# Mutating a minibinder against Ribonuclease VapC

The target was Ribonuclease VapC: MRKVLIDTNIYSLAMKGDPPTVQVLKKIDQIGFSAVSIGELFSGFKAGNRESENREELNIFLDSPRVVIHALDEETADFYATILNNLKKAGTPIPTNDIWLAAVAFQHGYKLYSRDRHFKLIPGLARIDTQP

The starting minibinder was: MTNEEIKELFQEALRAIEESEAGGPDFETYKTALVDEKYSGLSEEERDKIKSRLALEFVEMFMN

Every structure and outcome described here came from computed predictions rather than from measurements.

Design 1. F27D appeared to severely impair predicted binding to the target. In the starting binder, Phe27 sat in helix 2 and formed backbone-to-backbone hydrogen bonds with target Lys16 and Gly17. With aspartate there, the binder could not be placed reliably on the target. Aspartate has the same backbone groups, so the phenyl ring may have been helping to hold that backbone in position. The starting sequence remained the working design.

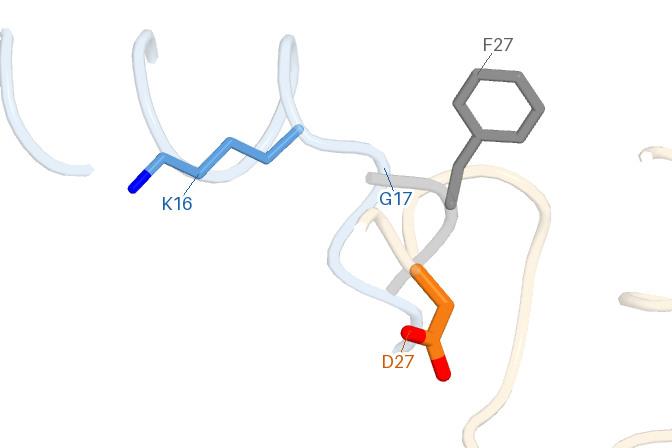
F27D is overlaid on the earlier design's pose, with the old side chain in gray, the new one in orange, and target Lys16 and Gly17 in blue. In every panel, a dashed line is a polar contact in that particular model; the discussion ignores those that don't recur across predictions.

Design 2. The predicted binding verdict for M63F in the binder: worsened. Met63, near the end of binder helix 3, had rested against target Phe61 and Ser64, with a backbone hydrogen bond to that serine. The mutant gave no trustworthy binding arrangement. Methionine is slender and flexible, and a rigid ring probably adapted less well to the same space. Met63 was kept.

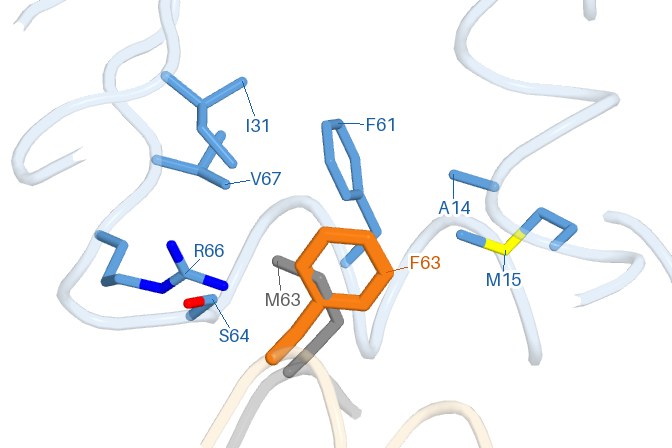
M63F is shown among target residues including Met15, Ile31, Phe61 and Ser64.

Design 3. Note that E28D was expected to greatly weaken the complex with the target. Glu28, in binder helix 2, had lain against target Lys16 while their backbones hydrogen-bonded. With aspartate, the binder's position became uncertain. The mutation preserved the negative charge and removed just one methylene group, which suggested that charge alone was not enough here. It was not carried forward.

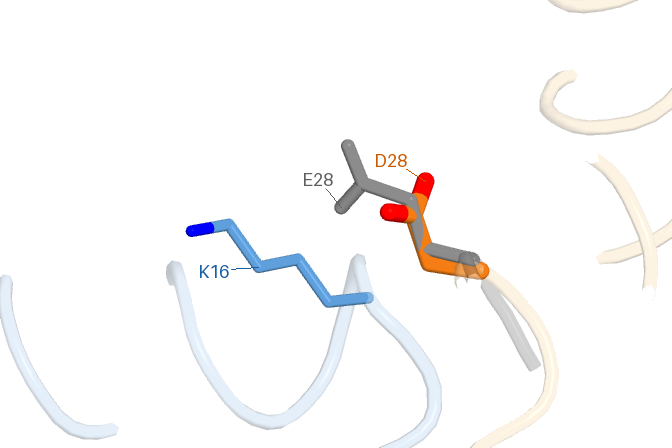
E28D is superimposed on the earlier design's pose beside target Lys16.

Design 4. With the mutation F27N, the binder was predicted to bind the target much less strongly. The backbone pairing of binder Phe27 with target Lys16 and Gly17 gave way to a complex too uncertain to interpret. Neutral asparagine fared poorly, as charged aspartate had, so the likelier problem was the loss of a large hydrophobic side chain. The working design stayed the same.

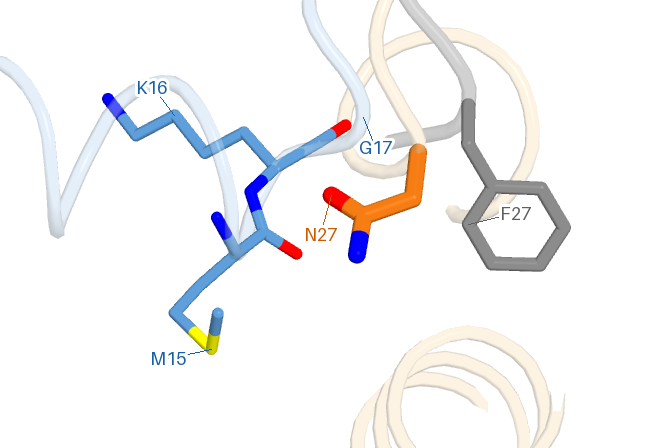
F27N is laid onto the earlier design's pose near target Met15, Lys16 and Gly17.

Design 5. P25N appeared to impair modelled binding to the target. Pro25, in the binder loop leading into helix 2, had only grazed target Pro19, yet the asparagine version had no dependable docking position. So slight a contact hardly explained the result. Proline restricts backbone motion, and it may have steadied the neighboring binder residues that met the target. The proline stayed.

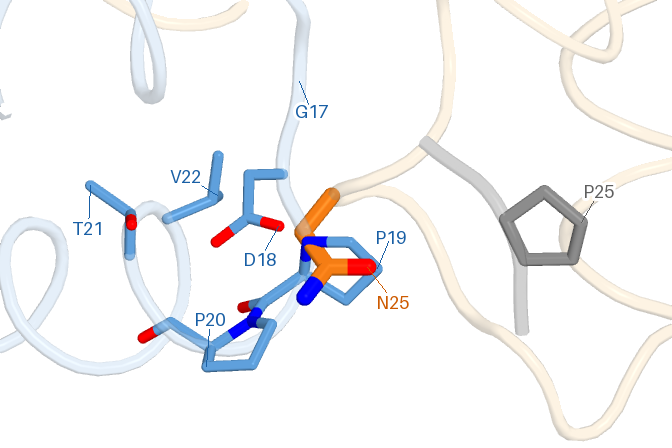
P25N is overlaid on the earlier design's pose alongside the target stretch from Gly17 to Val22.

Design 6. For A55L in the binder, the computed verdict was much worse binding. Ala55, in helix 3, had made only glancing contact with target Glu57, and with leucine the prediction did not settle on a convincing complex. A light contact does not always mean there is space to fill: the larger, greasy side chain may have crowded the charged glutamate. The mutation was dropped.

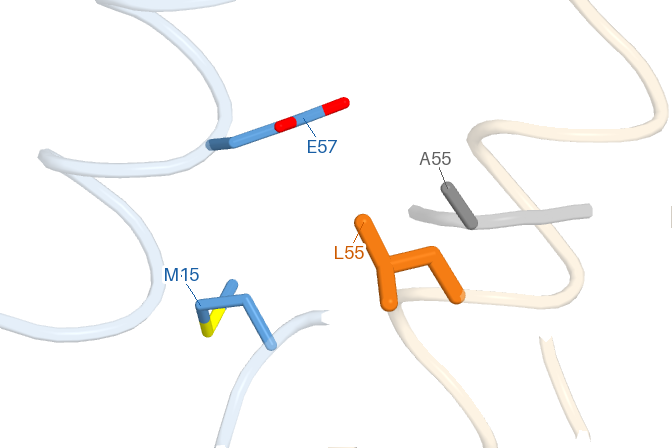
A55L is shown with target Met15 and Glu57.

Design 7. F58D was expected to weaken the complex with the target substantially. Phe58, in binder helix 3, had packed against target Gly17, whereas the aspartate variant could not be positioned with confidence. Glycine has no side chain, which leaves its backbone open for a flat ring to cover. Aspartate probably lost that cover and put a charge where it would be poorly solvated. Phe58 was retained.

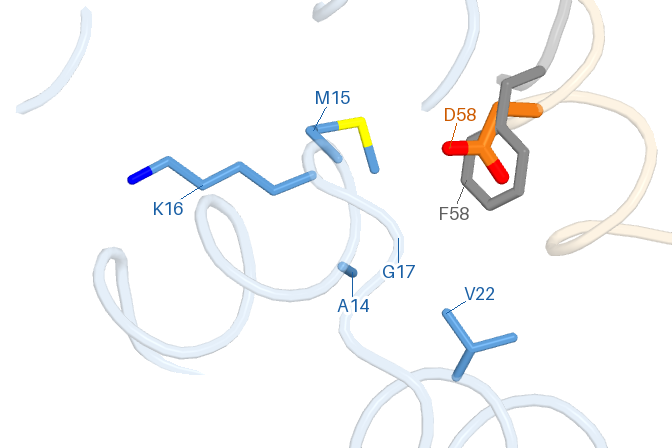
F58D is shown with target Ala14, Met15, Lys16, Gly17 and Val22.

Design 8. When the binder carried F27W, it was predicted to hold the target far less strongly. Tryptophan kept an aromatic ring in helix 2, but no reliable complex emerged to show the original backbone bonds to target Lys16 and Gly17. Since two smaller polar residues and a larger aromatic one had all done badly, binder position 27 seemed to depend on phenylalanine's particular size and shape. The working design did not change.

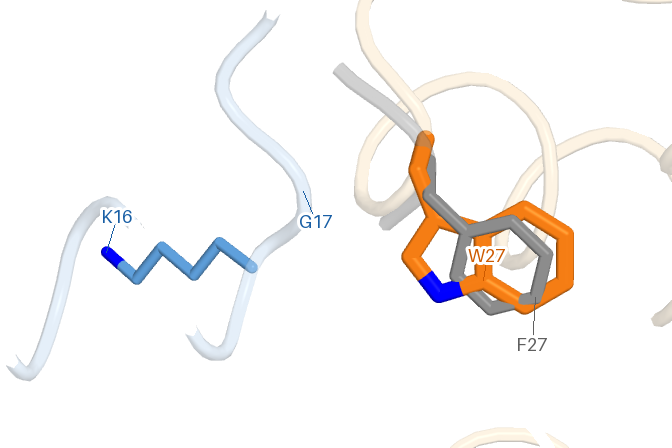
F27W is superimposed on the earlier design's pose next to target Lys16 and Gly17.

Design 9. E28Q appeared to sharply impair predicted binding to the target. Glutamine has about the reach that let binder Glu28 lie along target Lys16, but it has no charge, and the mutant's placement was unresolved. Together with E28D, this suggested that the position needed both length and a negative charge beside the positive lysine. The starting sequence was still the working design.

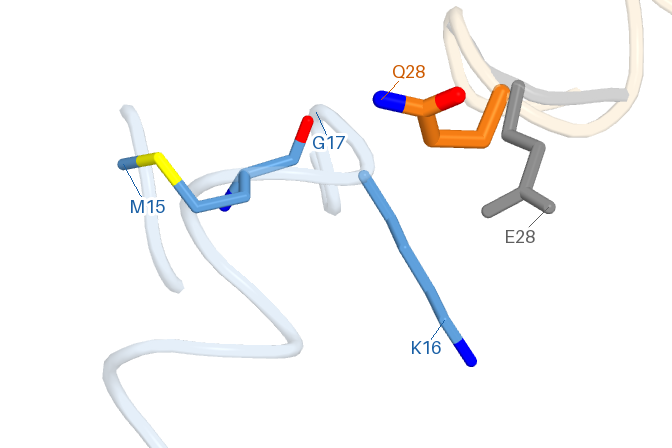
E28Q is laid onto the earlier design's pose with target Met15, Lys16 and Gly17.

Design 10. The predicted binding verdict for M61W in the binder: greatly improved. Met61, in helix 3, had made no consistent contact with the target, while the new tryptophan packed against target Lys26. A broad indole ring suits lysine, since it can lie along the hydrocarbon stem and interact favorably with the charged tip. That added surface plausibly accounted for the gain. The M61W variant became the working design.

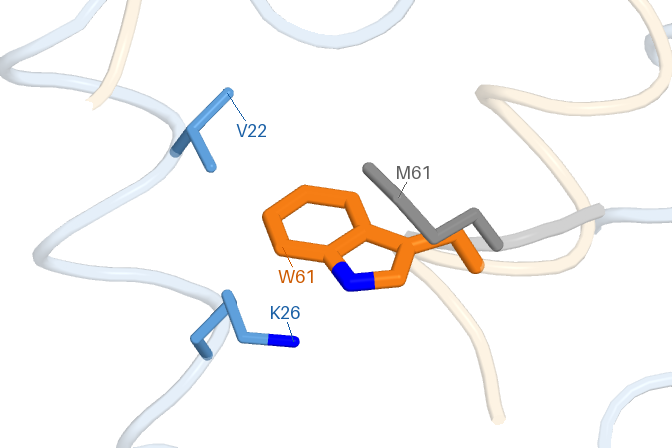
M61W is shown with target Val22 and Lys26.

Design 11. Note that A55I, added to the new working design, was expected to weaken the complex considerably. Where binder Ala55 had just brushed target Glu57, isoleucine pressed against it. Elsewhere, however, binder Asp26 lost its packing against target Lys16. Extra bulk on helix 3 may have shifted the binder enough to disturb that loop contact, and crowding would also fit the earlier leucine result. Ala55 stayed.

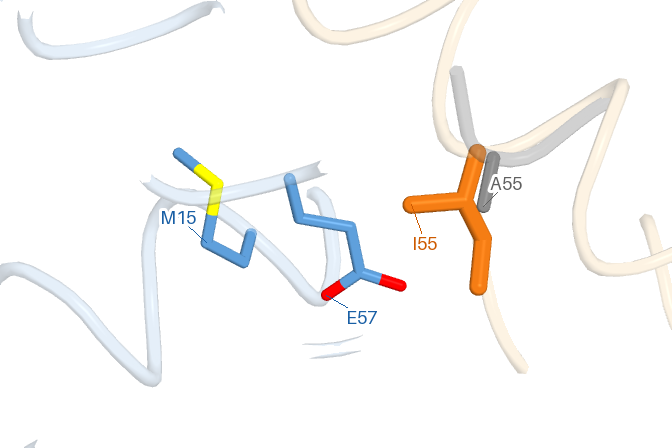
A55I is shown beside target Met15 and Glu57.

Design 12. With M63F, this time alongside Trp61, the binder was predicted to bind much less strongly than the working design. Phenylalanine kept methionine's contact with target Phe61 and the backbone hydrogen bond to target Ser64, but traded packing against that serine for target Met15 and Ile31. Meanwhile, binder Phe62 lost its own contact with target Met15. The new ring may have gained its place at its neighbor's expense, and the mutation was again set aside.

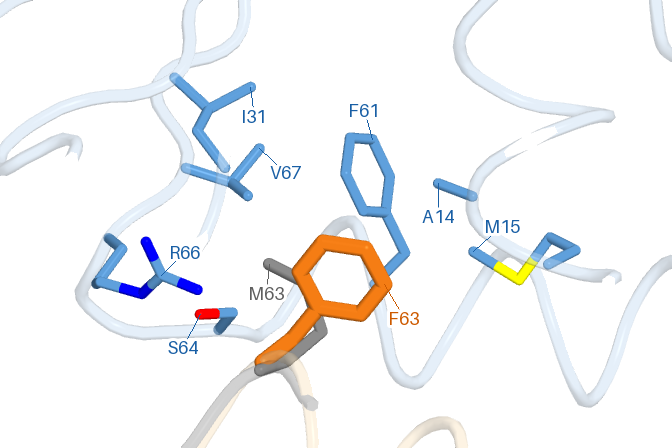
M63F is shown with nearby target residues including Met15, Ile31, Phe61, Ser64 and Arg66.

Design 13. V59I appeared to have little effect on predicted binding to the target. In binder helix 3, valine and isoleucine both nestled against target Met15, Glu57 and Ile60. Both are hydrophobic and branch close to the backbone, and the site seemed to accept the extra carbon without profiting from it. The working design kept Val59.

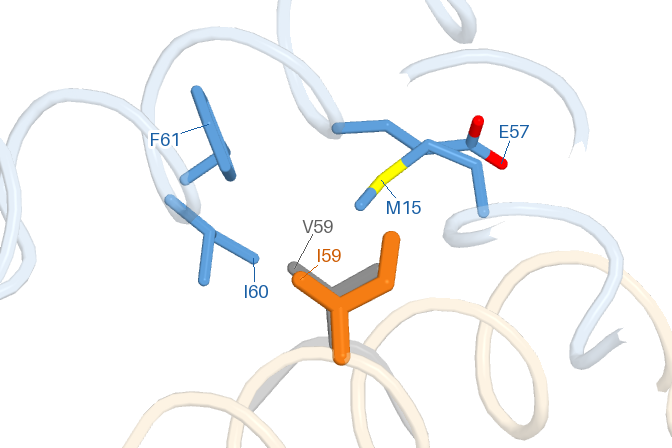
V59I is shown among target Met15, Glu57, Ile60 and Phe61.

Design 14. For M63L in the binder, the computed verdict was far worse binding. Like methionine, leucine touched target Phe61 and Ser64, and it also reached target Ile60, but the backbone hydrogen bond to Ser64 was gone. That bond was unlikely to be the whole story at this position, because phenylalanine had kept it and still fared badly. Both results pointed to a preference for methionine's unbranched, flexible chain, which was retained.

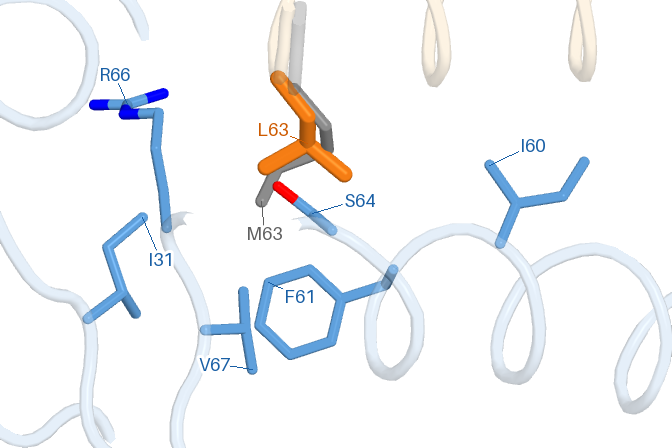
M63L is shown with target residues including Ile31, Ile60, Phe61 and Ser64.

Design 15. A22V was expected to leave the complex with the target essentially unchanged. Position 22 lay in a binder loop, where neither alanine nor valine made lasting contact with the target. The added hydrophobic surface presumably had nothing on the target to rest against. Ala22 remained in the working design.

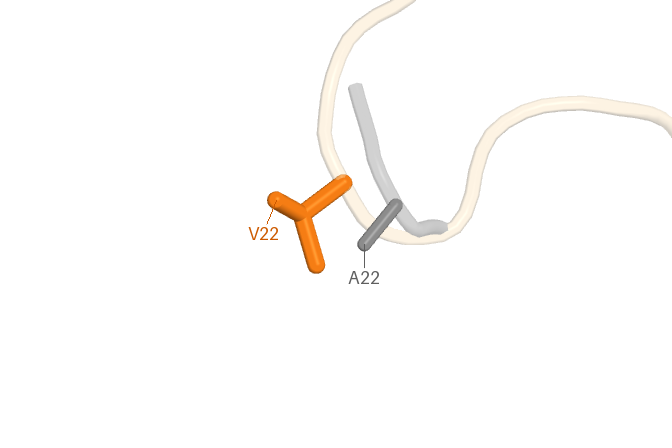
A22V is shown with no target residue close enough to be drawn.

Design 16. Given the mutation W61S, the binder was predicted to bind the target far less strongly. Trp61 had reached from binder helix 3 to target Lys26, but the short, polar serine made no persistent contact. Neither methionine nor serine had engaged that lysine, which strengthened the inference that the indole's packing was behind tryptophan's advantage. Trp61 was kept.

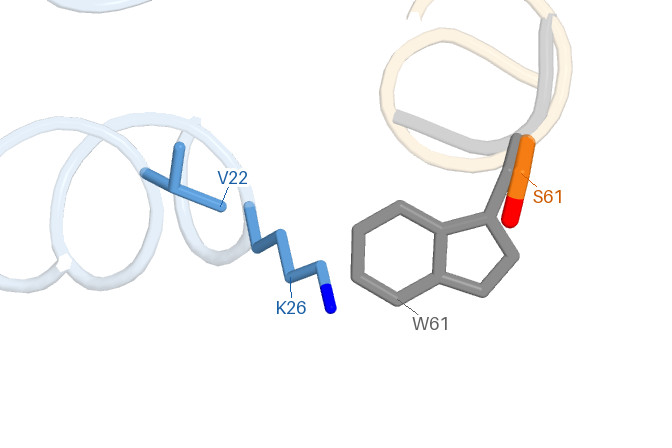
W61S is shown near target Val22 and Lys26.

Design 17. I17Y appeared to greatly improve predicted binding to the target. Ile17, in binder helix 1, had no regular partner on the target. Tyrosine packed against target Gly17 and hydrogen-bonded to its backbone, a pairing that suits a long aromatic side chain tipped with a hydroxyl. Binder Val59 also gained contact with target Phe61, and binder Met63 with target Ile31, suggesting that the new anchor helped helix 3 sit more snugly. This mutation joined M61W in the working design.

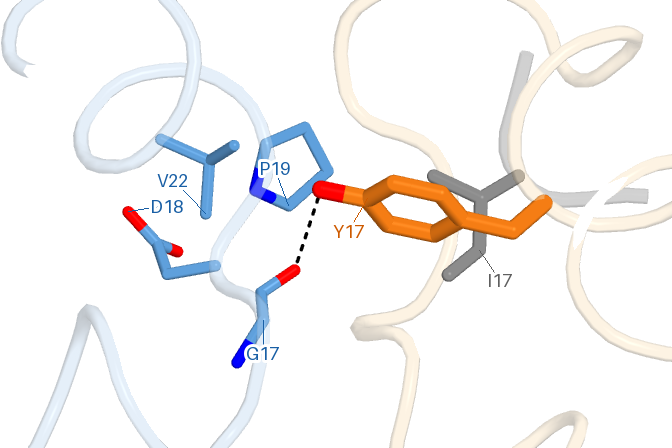
I17Y is shown with target Gly17, Asp18, Pro19 and Val22.

The best design overall carried I17Y and M61W, had a confidently modelled interface, and was predicted to bind far better than the start. Its sequence was: MTNEEIKELFQEALRAYEESEAGGPDFETYKTALVDEKYSGLSEEERDKIKSRLALEFVEWFMN

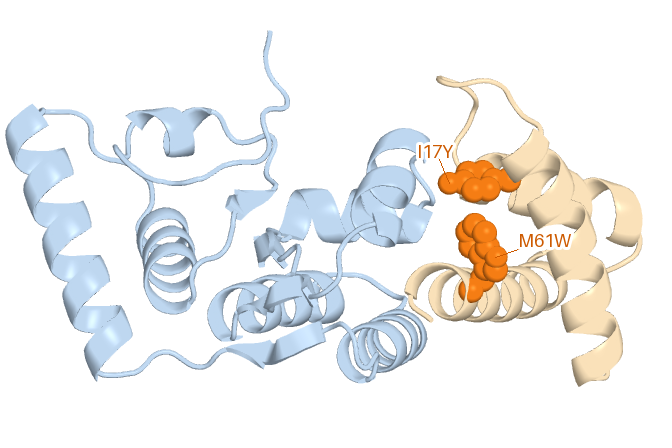
The whole final complex is shown with the target in pale blue, the binder in pale orange, and the side chains changed by I17Y and M61W as orange spheres.

Taken together, the predictions favored a binder that gripped two neighboring parts of VapC. The first was the stretch around target Lys16 and Gly17. Binder Phe27 and Glu28 paired with its backbone, Asp26 and Phe58 packed against it, and Tyr17 supplied both a ring and a hydrogen bond. Among the residues tried in the binder, the preferred ones were tyrosine at 17, phenylalanine at 27 and 58, the long, acidic glutamate at 28, and a rigid proline nearby at 25.

The second was a largely hydrophobic surface that included target Met15, Val22, Leu25, Ile31, Ile60 and Phe61, covered by binder helix 3. Here the predictions favored a small alanine at binder position 55, valine or isoleucine at 59, a broad tryptophan at 61 to meet target Lys26, and a flexible methionine at 63. Binder Leu56, Glu60 and Phe62 added packing and Ser52 hydrogen-bonded to target Arg50, though none of these was varied. The backbones of binder Phe62 and Met63 also bonded to target Arg66.

The binder changes to avoid, according to the predictions, were extra bulk at 55, a ring or branch at 63, small polar residues at 27, 58 or 61, an oversized ring at 27, asparagine at 25, and a shorter or uncharged side chain at 28. They favored keeping the existing contacts intact and adding aromatic side chains at positions that were within reach of the target but had not yet engaged it.